The starting design was a 124-residue nanobody (VHH), modelled against a bacterial helix-turn-helix transcriptional regulator with all three CDRs on the target. Every structure and every change in binding described here was computed rather than measured.

Target: MLFCVAMKPYSHPEPQDVTLPTVMQALSDPCRIEILRALMEEGELACGDIPLDISKATRSHHFAVLREAGLVLTRTEGTRCMTSVRTEEMEKRFPGLLDLVMREKAKKTGKKPAAKSL

Starting nanobody: QVQLQESGGGLVQAGGSLRLSCTTSGFPVNNANLSWFRQAPGEEREFVGAIRLLGGTTDYADSVKGRFTISRDNAKNTFYLQMNSLKTEDTAVYYCAKAGYKTDEGDPSEFDYWGQGTQVTVSS

The two are predicted to dock like this:
């Protein structure tokens, strides 16, 4: 219930202000990798539509980490938070990074999700 | 929800030009692999060209290279096919289609979402 409670625009870093260590830290979690892969497959999803077996607080934390690393953009649409990858900006800033994320096969917990936003 | 709608089709003389539009909703146009396909009566759907999710690079079928150009307008959430130097063999229903990251851009079975199609007829 705490996601989108403020109903104000999220703040996102400028790509030139994001450092490589910050991005690598954001990518150091298999859950955040799975979130990025789902977003890259669908283009944009409501934050709750990604099938993760985690608490709401942990989910909100993961999205905040990705957002603060400049990897995702979150906008409000009515009462929902819609998230997408900042694909063009991050490709310019870190060429090849997103391709690496998508090409690296998930082991154990990162299997390609079957659930899709419809 | 994801939706795609083609427009801009019509009748044009050989050698002429036409611009097709694919208006999209439910995703940012710059966050998908987007392709144009076409289908003439009695034939299979054939790849025309694509703009790729990463890097925005374009690729085209050999039969249209140098004549057709793909672009997108992020503000209008719209994907375009500029068709120049049209030939009678370009006559077909043109479809826009969306897929995620790992798609063979030339394989229609890899695409999750399709528009309804727009007819292009090139007269001699």
């Amino acid at each position: 219930m705490l996601f989108c409670v403020a109903m104000k625009p999220y703040s996102h870093p400028e790509p030139q202000d994001v450092t490589l260590p910050t991005v690598m830290q954001a990518l150091s979690d298999p859950c955040r990798i799975e979130i990025l892969r789902a977003l890259m497959e669908e283009g944009e999803l409501a934050c709750g539509d990604i099938p993760l077996d985690i608490s709401k607080a942990t989910r909100s934390h993961h999205f905040a980490v990705l957002r603060e690393a400049g990897l995702v953009l979150t906008r409000t649409e009515g009462t929902r938070c819609m998230t997408s990858v900042r694909t063009e900006e991050m490709e310019k800033r870190f060429p090849g990074l997103l391709d690496l994320v998508m090409r690296e096969k998930a082991k154990k917990t990162g299997k390609k999700p079957a659930a899709k936003s419809l | 929800q994801v939706q795609l709608q083609e427009s801009g089709g019509g009748l044009v003389q050989a050698g002429g030009s036409l611009r097709l539009s694919c208006t999209t909703s439910g995703f940012p146009v710059n966050n998908a692999n987007l392709s144009w396909f076409r289908q003439a009566p009695g034939e299979e759907r054939e790849f025309v060209g694509a703009i790729r999710l990463l890097g925005g690079t374009t690729d085209y079928a050999d039969s249209v290279k140098g004549r057709f150009t793909i672009s997108r307008d992020n503000a209008k959430n719209t994907f375009y096919l500029q068709m120049n130097s049209l030939k009678t063999e370009d006559t077909a229903v043109y479809y826009c289609a969306k897929a995620g990251y790992k798609t063979d851009e030339g394989d229609p079975s890899e695409f999750d979402y399709w528009g309804q199609g727009t007819q292009v007829t090139v007269s001699s």

Residues are numbered sequentially along each chain, not by an antibody scheme.

In CDR1, Pro28 rested on the target's Glu44 and Asn30 on its Glu88, while Asn31 hydrogen-bonded to its Gly43, Val85 and Thr87. In CDR2, Leu53 lay against target Met40 and Thr87, and Leu54 against target Met40, Leu98 and Asp99. From the framework, Arg72 made a salt bridge and Asn74 a hydrogen bond to target Glu88. In CDR3, Lys98 bonded to the backbone of target Glu42, and Tyr101 bonded to target Asp99 while leaning on target Met102.

Each candidate was made from, and compared with, the best design so far, called the working design.

## Candidate 1: Asn30Ser

This mutation shortened the CDR1 asparagine that lay against Glu88, on a target helix. With Asn30Ser introduced, the predicted verdict for binding was a large impairment. The variant could not be placed reliably on the target, and the starting design stayed. One altered packing contact does not readily explain so large an effect.

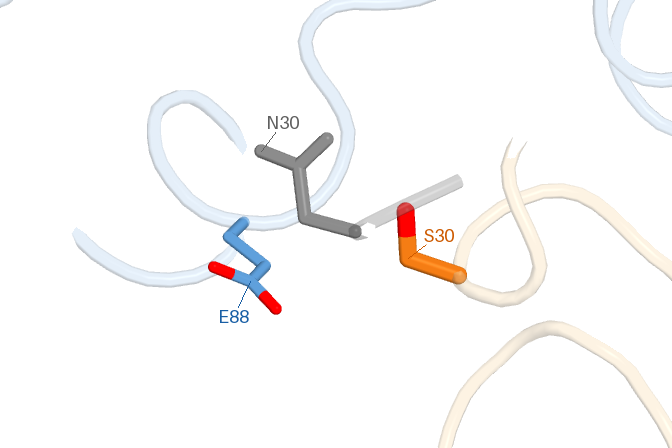
Asn30Ser beside target Glu88, with the old side chain in gray, the new one in orange and the target in blue. Dashes in these pictures mark polar contacts in a single prediction; the description keeps to bonds found in a majority of the models.

## Candidate 2: Lys102Ser

Lys102, in CDR3, only grazed the target's Glu41 before it was changed to serine. The computed consequence for complex formation was a gain, and this became the working design.

Ser102 made both a backbone and a side-chain hydrogen bond to Glu41. Its neighbour Tyr101 also gained backbone hydrogen bonds, to the main chain of target Met40 and to Glu41. A lysine near a glutamate looks attractive on paper, but the smaller residue probably let the loop settle close enough to use its own backbone.

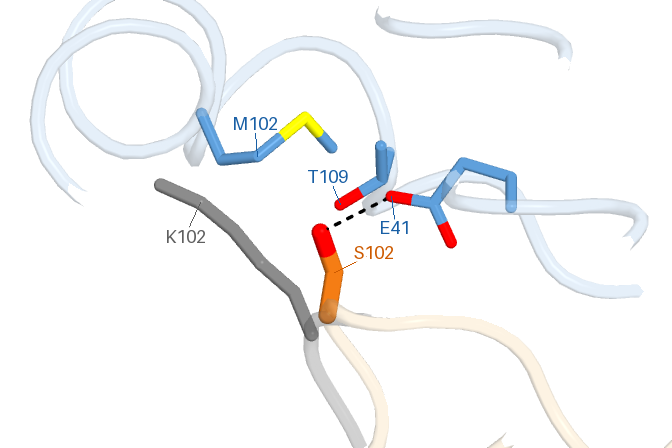
Lys102Ser with target Glu41, Met102 and Thr109.

## Candidate 3: Asn31Leu

Leucine replaced Asn31 of CDR1, which sat against target Gly43 and hydrogen-bonded to Thr87 and to the backbones of Gly43 and Val85. Against the target, the variant was predicted to perform far worse than the working design. No dependable pose emerged, and it was dropped. Leucine is about the size of asparagine but has no amide, so it presumably left those polar groups without a partner.

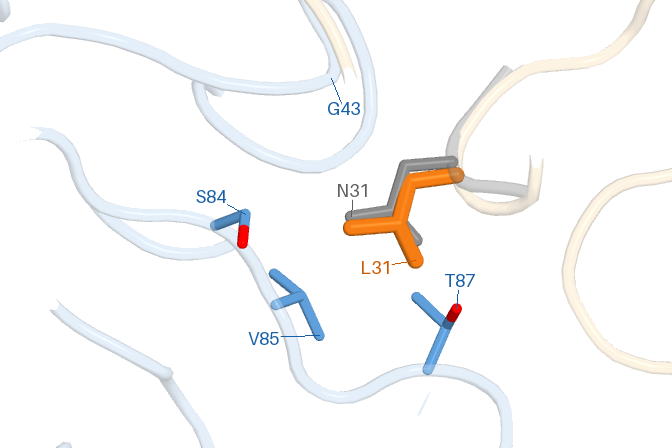
Asn31Leu among target Gly43, Ser84, Val85 and Thr87.

## Candidate 4: Tyr101Asn

In CDR3, Tyr101 contacted target Met40 and Met102 and hydrogen-bonded to Asp99, besides making its new backbone bonds. The Tyr101Asn variant showed greatly reduced binding in the prediction, with no clear placement, and was set aside. Asparagine can hydrogen-bond, but it is probably too short to reach Asp99, and it offers the methionines no aromatic face.

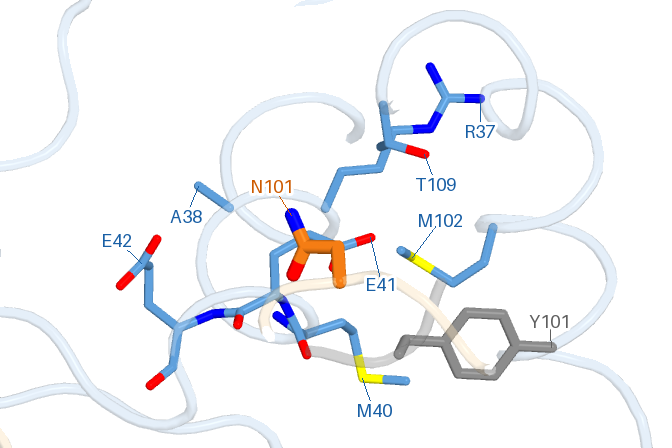
Tyr101Asn with target residues including Met40, Glu41 and Met102.

## Candidate 5: Asn30Ser

Asn30Ser was tried again, now alongside Ser102, in a design where Asn30 both touched and hydrogen-bonded to target Glu88. The computed verdict for binding was an improvement, and the mutation was carried forward.

Ser30 still lay against Glu88 but lacked the hydrogen bond, so the contacts do not explain the gain. Only Lys102Ser distinguished this candidate from the first. A better-anchored CDR3 may have let CDR1 accept a change it could not tolerate before.

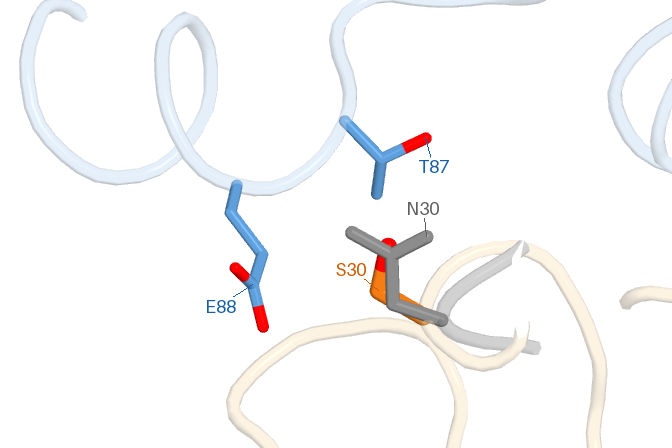
Asn30Ser next to target Thr87 and Glu88.

## Candidate 6: Tyr101Phe

This mutation removed just the hydroxyl from Tyr101, which bonded to target Asp99 and nestled against Met40, Asp99 and Met102. The predicted consequence for complex formation was a large loss. The model gave no trustworthy pose, and tyrosine stayed. Since phenylalanine keeps the ring, the hydroxyl's bond to Asp99 was probably critical. Taken with Tyr101Asn, this suggests a need for a hydrogen-bond donor held at the full reach of the ring.

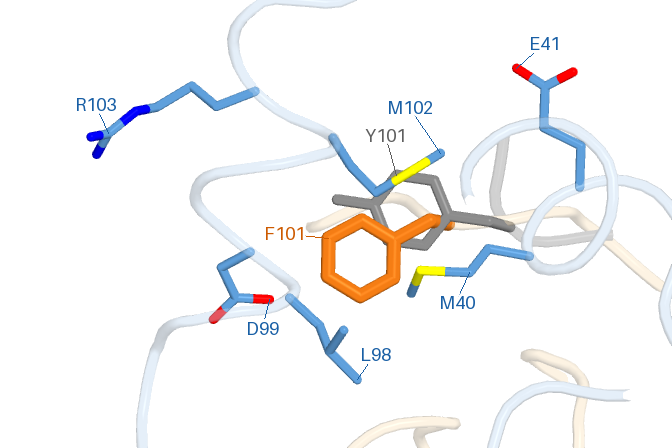
Tyr101Phe with target residues including Met40, Asp99 and Met102.

## Candidate 7: Asn31Leu

Asn31Leu returned, this time next to Ser30, with Asn31 still bonded to target Gly43, Val85 and Thr87. In the model, the variant performed far worse against the target than the working design, found no settled position and was discarded. The new background did not rescue it, probably because the same hydrogen bonds were still at stake.

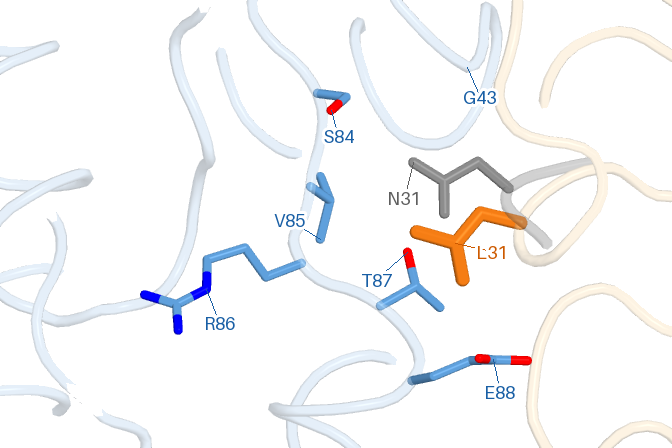
Asn31Leu with target Gly43 and the stretch from Ser84 to Glu88.

## Candidate 8: Ser109Asp

Ser109 of CDR3 only brushed Lys112, near the target's C-terminus. The Ser109Asp variant showed essentially unchanged predicted binding and was not kept. Asp109 made no lasting contact with the target. An acid might have paired with that lysine-rich tail, but this position seems too peripheral to benefit.

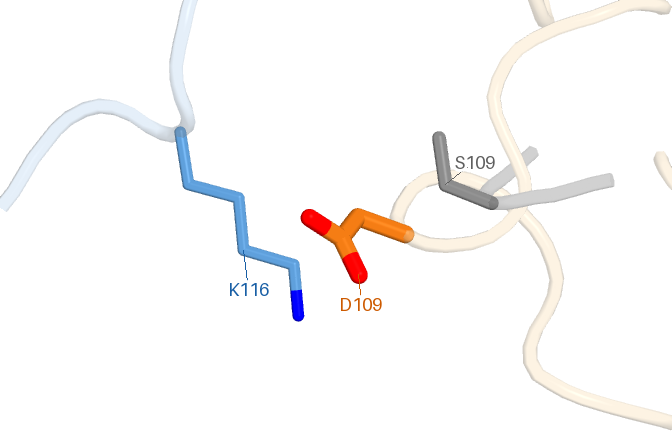
Ser109Asp with target Lys116.

## Candidate 9: Gly55Lys/Glu110Tyr

Gly55 in CDR2 had a glancing contact with target Glu91, and Glu110 in CDR3 formed a salt bridge with target Lys108. With Gly55Lys/Glu110Tyr introduced, the modelled verdict was a severe impairment of binding. There was no reliable complex to inspect, and neither mutation was kept. Tyrosine cannot preserve the salt bridge, and replacing a glycine can strain or crowd a turn, so either or both could be responsible.

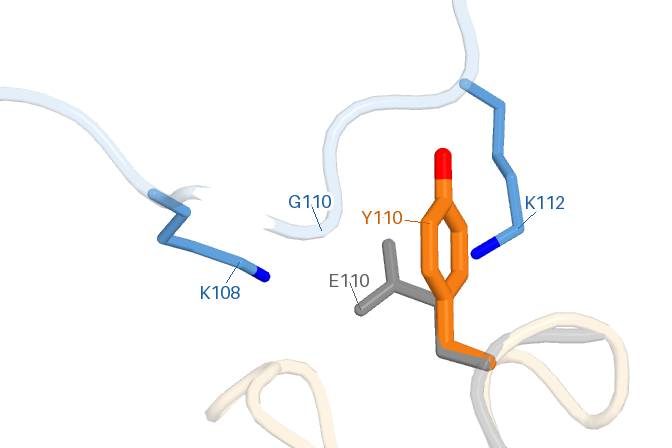
Glu110Tyr with target Lys108, Gly110 and Lys112.

## Candidate 10: Asn31Ser

Here a small polar residue replaced Asn31, the binder's link to target Gly43, Val85 and Thr87. The expected consequence for complex formation was a heavy loss. The pose was uncertain, and asparagine was retained. Polarity alone was apparently not enough: a short hydroxyl probably cannot span a loop, a strand and a helix as the amide did.

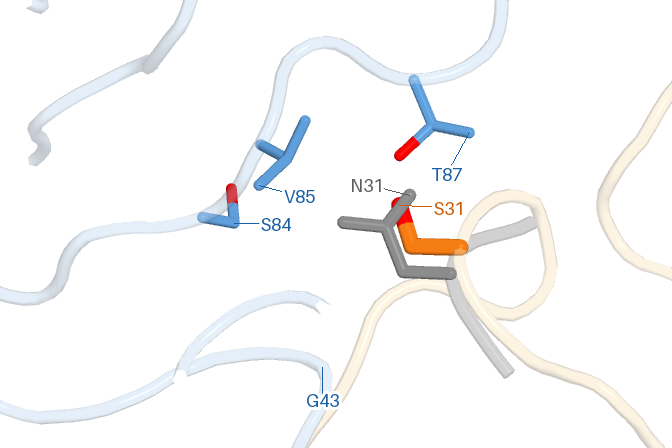
Asn31Ser among target Gly43, Ser84, Val85 and Thr87.

## Candidate 11: Glu110Asp

This mutation kept the charge of the binder's Glu110, partner of target Lys108, but shortened it by one methylene. Against the target, the variant was computed to perform much worse than the working design. It had no credible placement and was rejected. The salt bridge may need glutamate's reach, which would also fit the result with Glu110Tyr, although the effect was large for so small a change.

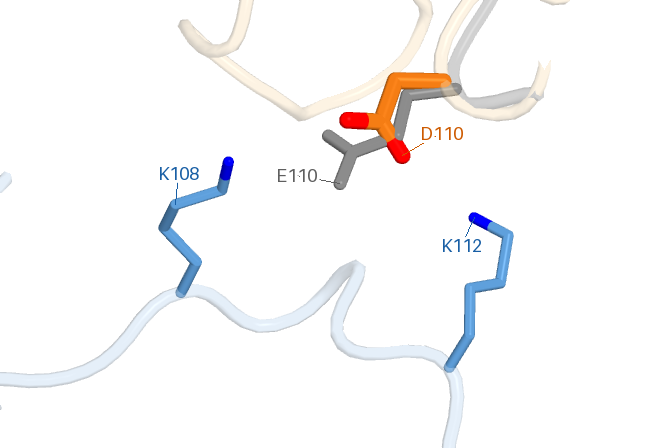
Glu110Asp with target Lys108 and Lys112.

## Candidate 12: Leu53Met/Asp112Lys

By now Leu53 in CDR2 touched target Met40 and Thr87 only lightly, and Asp112 in CDR3 had no consistent partner on the target. The Leu53Met/Asp112Lys variant showed improved predicted binding and became the working design.

Met53 settled against Met40, and the binder's new Lys112 just reached target Glu42. Flexible methionine may fit this surface better than branched leucine, and trading an acid for a base should suit the nearby target glutamates. Neither mutation was tested alone, so the credit cannot be assigned.

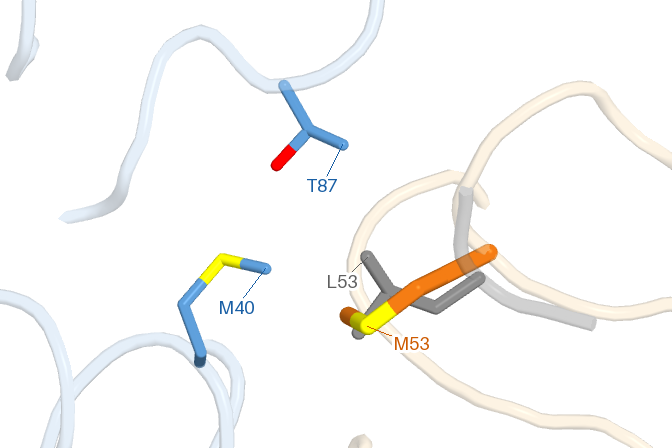
Leu53Met with target Met40 and Thr87.

## Candidate 13: Leu54Asp/Ser102Ile

Leu54 of CDR2 lay across target Met40, Leu98 and Asp99, while Ser102 of CDR3 hydrogen-bonded to target Glu41. Once Leu54Asp/Ser102Ile was introduced, the predicted verdict was strongly impaired binding. No well-defined pose remained, and the pair was dropped. Aspartate would put a charge on a largely nonpolar patch beside another acid, and isoleucine would swap a bonding hydroxyl for branched bulk. Both are plausible causes, and this candidate could not separate them.

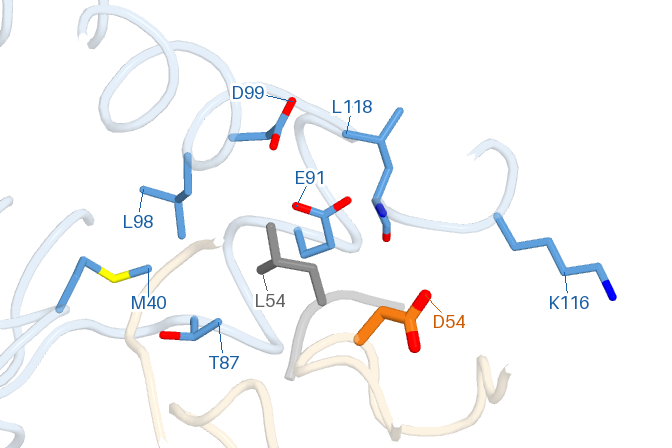
Leu54Asp with target residues including Met40, Leu98 and Asp99.

## Candidate 14: Asn31Tyr

An aromatic ring took the place of the Asn31 amide, which still joined target Gly43, Val85 and Thr87. For complex formation, the computed consequence was a large loss. The variant could not be positioned with confidence and was not kept. Tyrosine is probably too bulky to sit so near the target's backbone and, like leucine and serine, cannot reproduce the amide's bonding pattern.

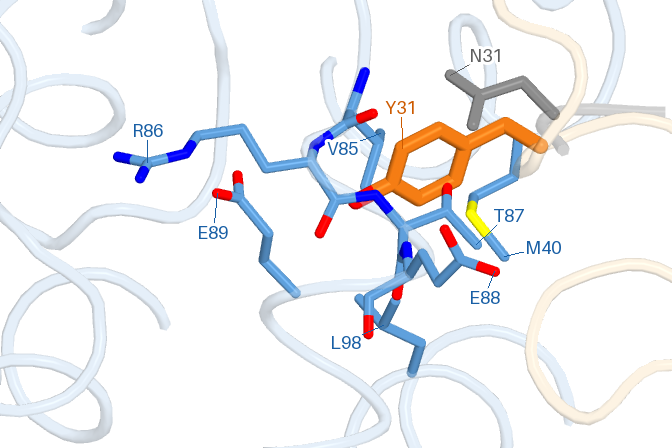
Asn31Tyr with target residues including Met40, Val85 and Thr87.

## Candidate 15: Tyr113Asn

Tyr113, at the end of CDR3, skimmed target Glu42. Against the target, the Tyr113Asn variant was predicted to perform about on par with the working design, which stayed as it was. Asn113 had no persistent contact. The same substitution had been very costly at binder position 101, so this ring, at the rim of the interface, probably contributed little.

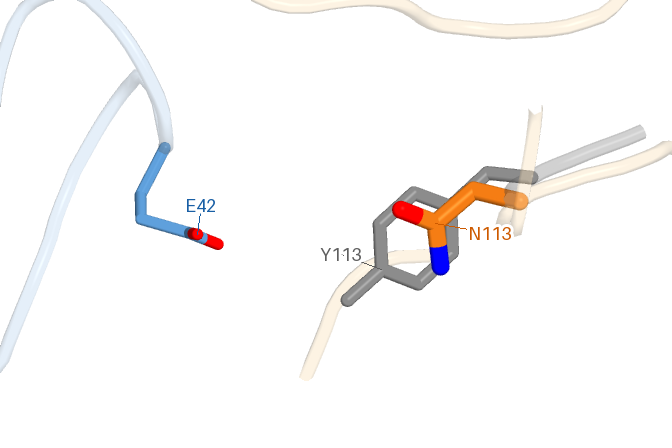
Tyr113Asn with target Glu42.

## Candidate 16: Ala99Gly

This mutation removed the methyl group of Ala99, a CDR3 residue with no regular contact on the target. The Ala99Gly variant showed improved binding in the model and was carried forward. Gly99 made only a faint contact with target Glu41, too little to explain the gain. Glycine's backbone freedom may have eased the fit of the loop between the binder's Lys98 and Tyr101.

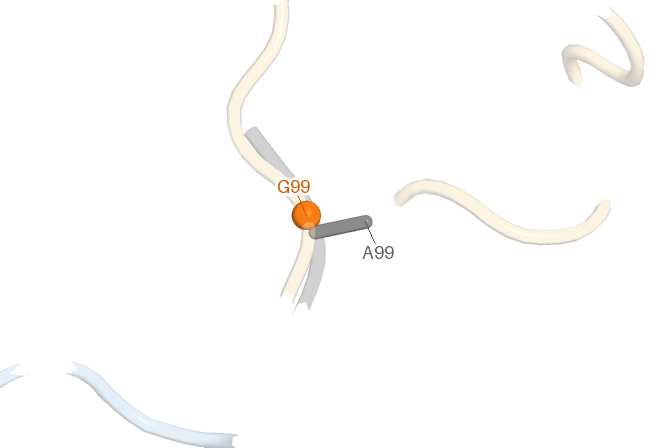
Ala99Gly in close-up, with no target residue near enough to be drawn.

## The resulting design and what the target favors

The best design overall carried Asn30Ser/Leu53Met/Ala99Gly/Lys102Ser/Asp112Lys.

Final nanobody: QVQLQESGGGLVQAGGSLRLSCTTSGFPVSNANLSWFRQAPGEEREFVGAIRMLGGTTDYADSVKGRFTISRDNAKNTFYLQMNSLKTEDTAVYYCAKGGYSTDEGDPSEFKYWGQGTQVTVSS

It was predicted to bind far better than the start, with a confidently modelled interface. The binder's Lys112 now formed a salt bridge with target Glu42, while its Phe27 rested on target Gly43 and its Pro28 on target Ser84.

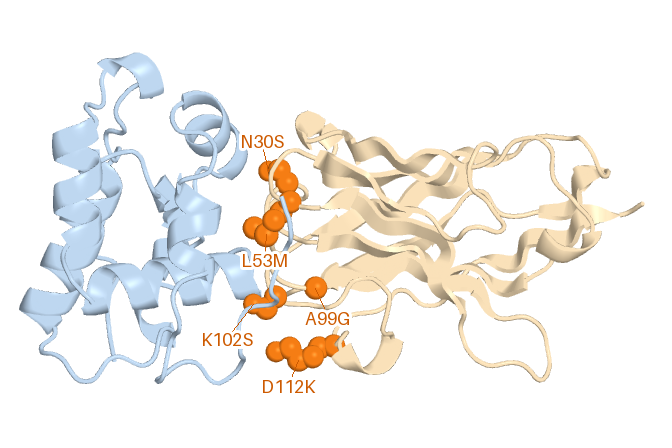
The whole final complex, with the target in pale blue, the binder in pale orange and the side chains that differ from the start as orange spheres.

The predictions favored a binder that hydrogen-bonds closely to the target's backbone from Met40 to Gly43 and supplies partners for the surrounding acids. On the binder, that meant asparagine at 31, tyrosine with its hydroxyl at 101, and a small polar serine at 102. Nonpolar side chains at 53 and 54 covered target Met40. Glutamate was preferred at 110, although its salt bridge was not among the final contacts. Arg72, Asn74 and Lys98 made polar contacts in both the first and final designs but were never varied.

Around this core, the predictions favored glycine at 99, lysine at 112 together with methionine at 53, and serine at 30 only once Ser102 was present. The changes at 109 and 113 made little difference. The things to avoid were replacing Asn31 or Tyr101, even conservatively, shortening Glu110 and, on the weaker evidence of paired mutations, putting an acid at 54, a lysine at 55 or a bulky nonpolar residue at 102.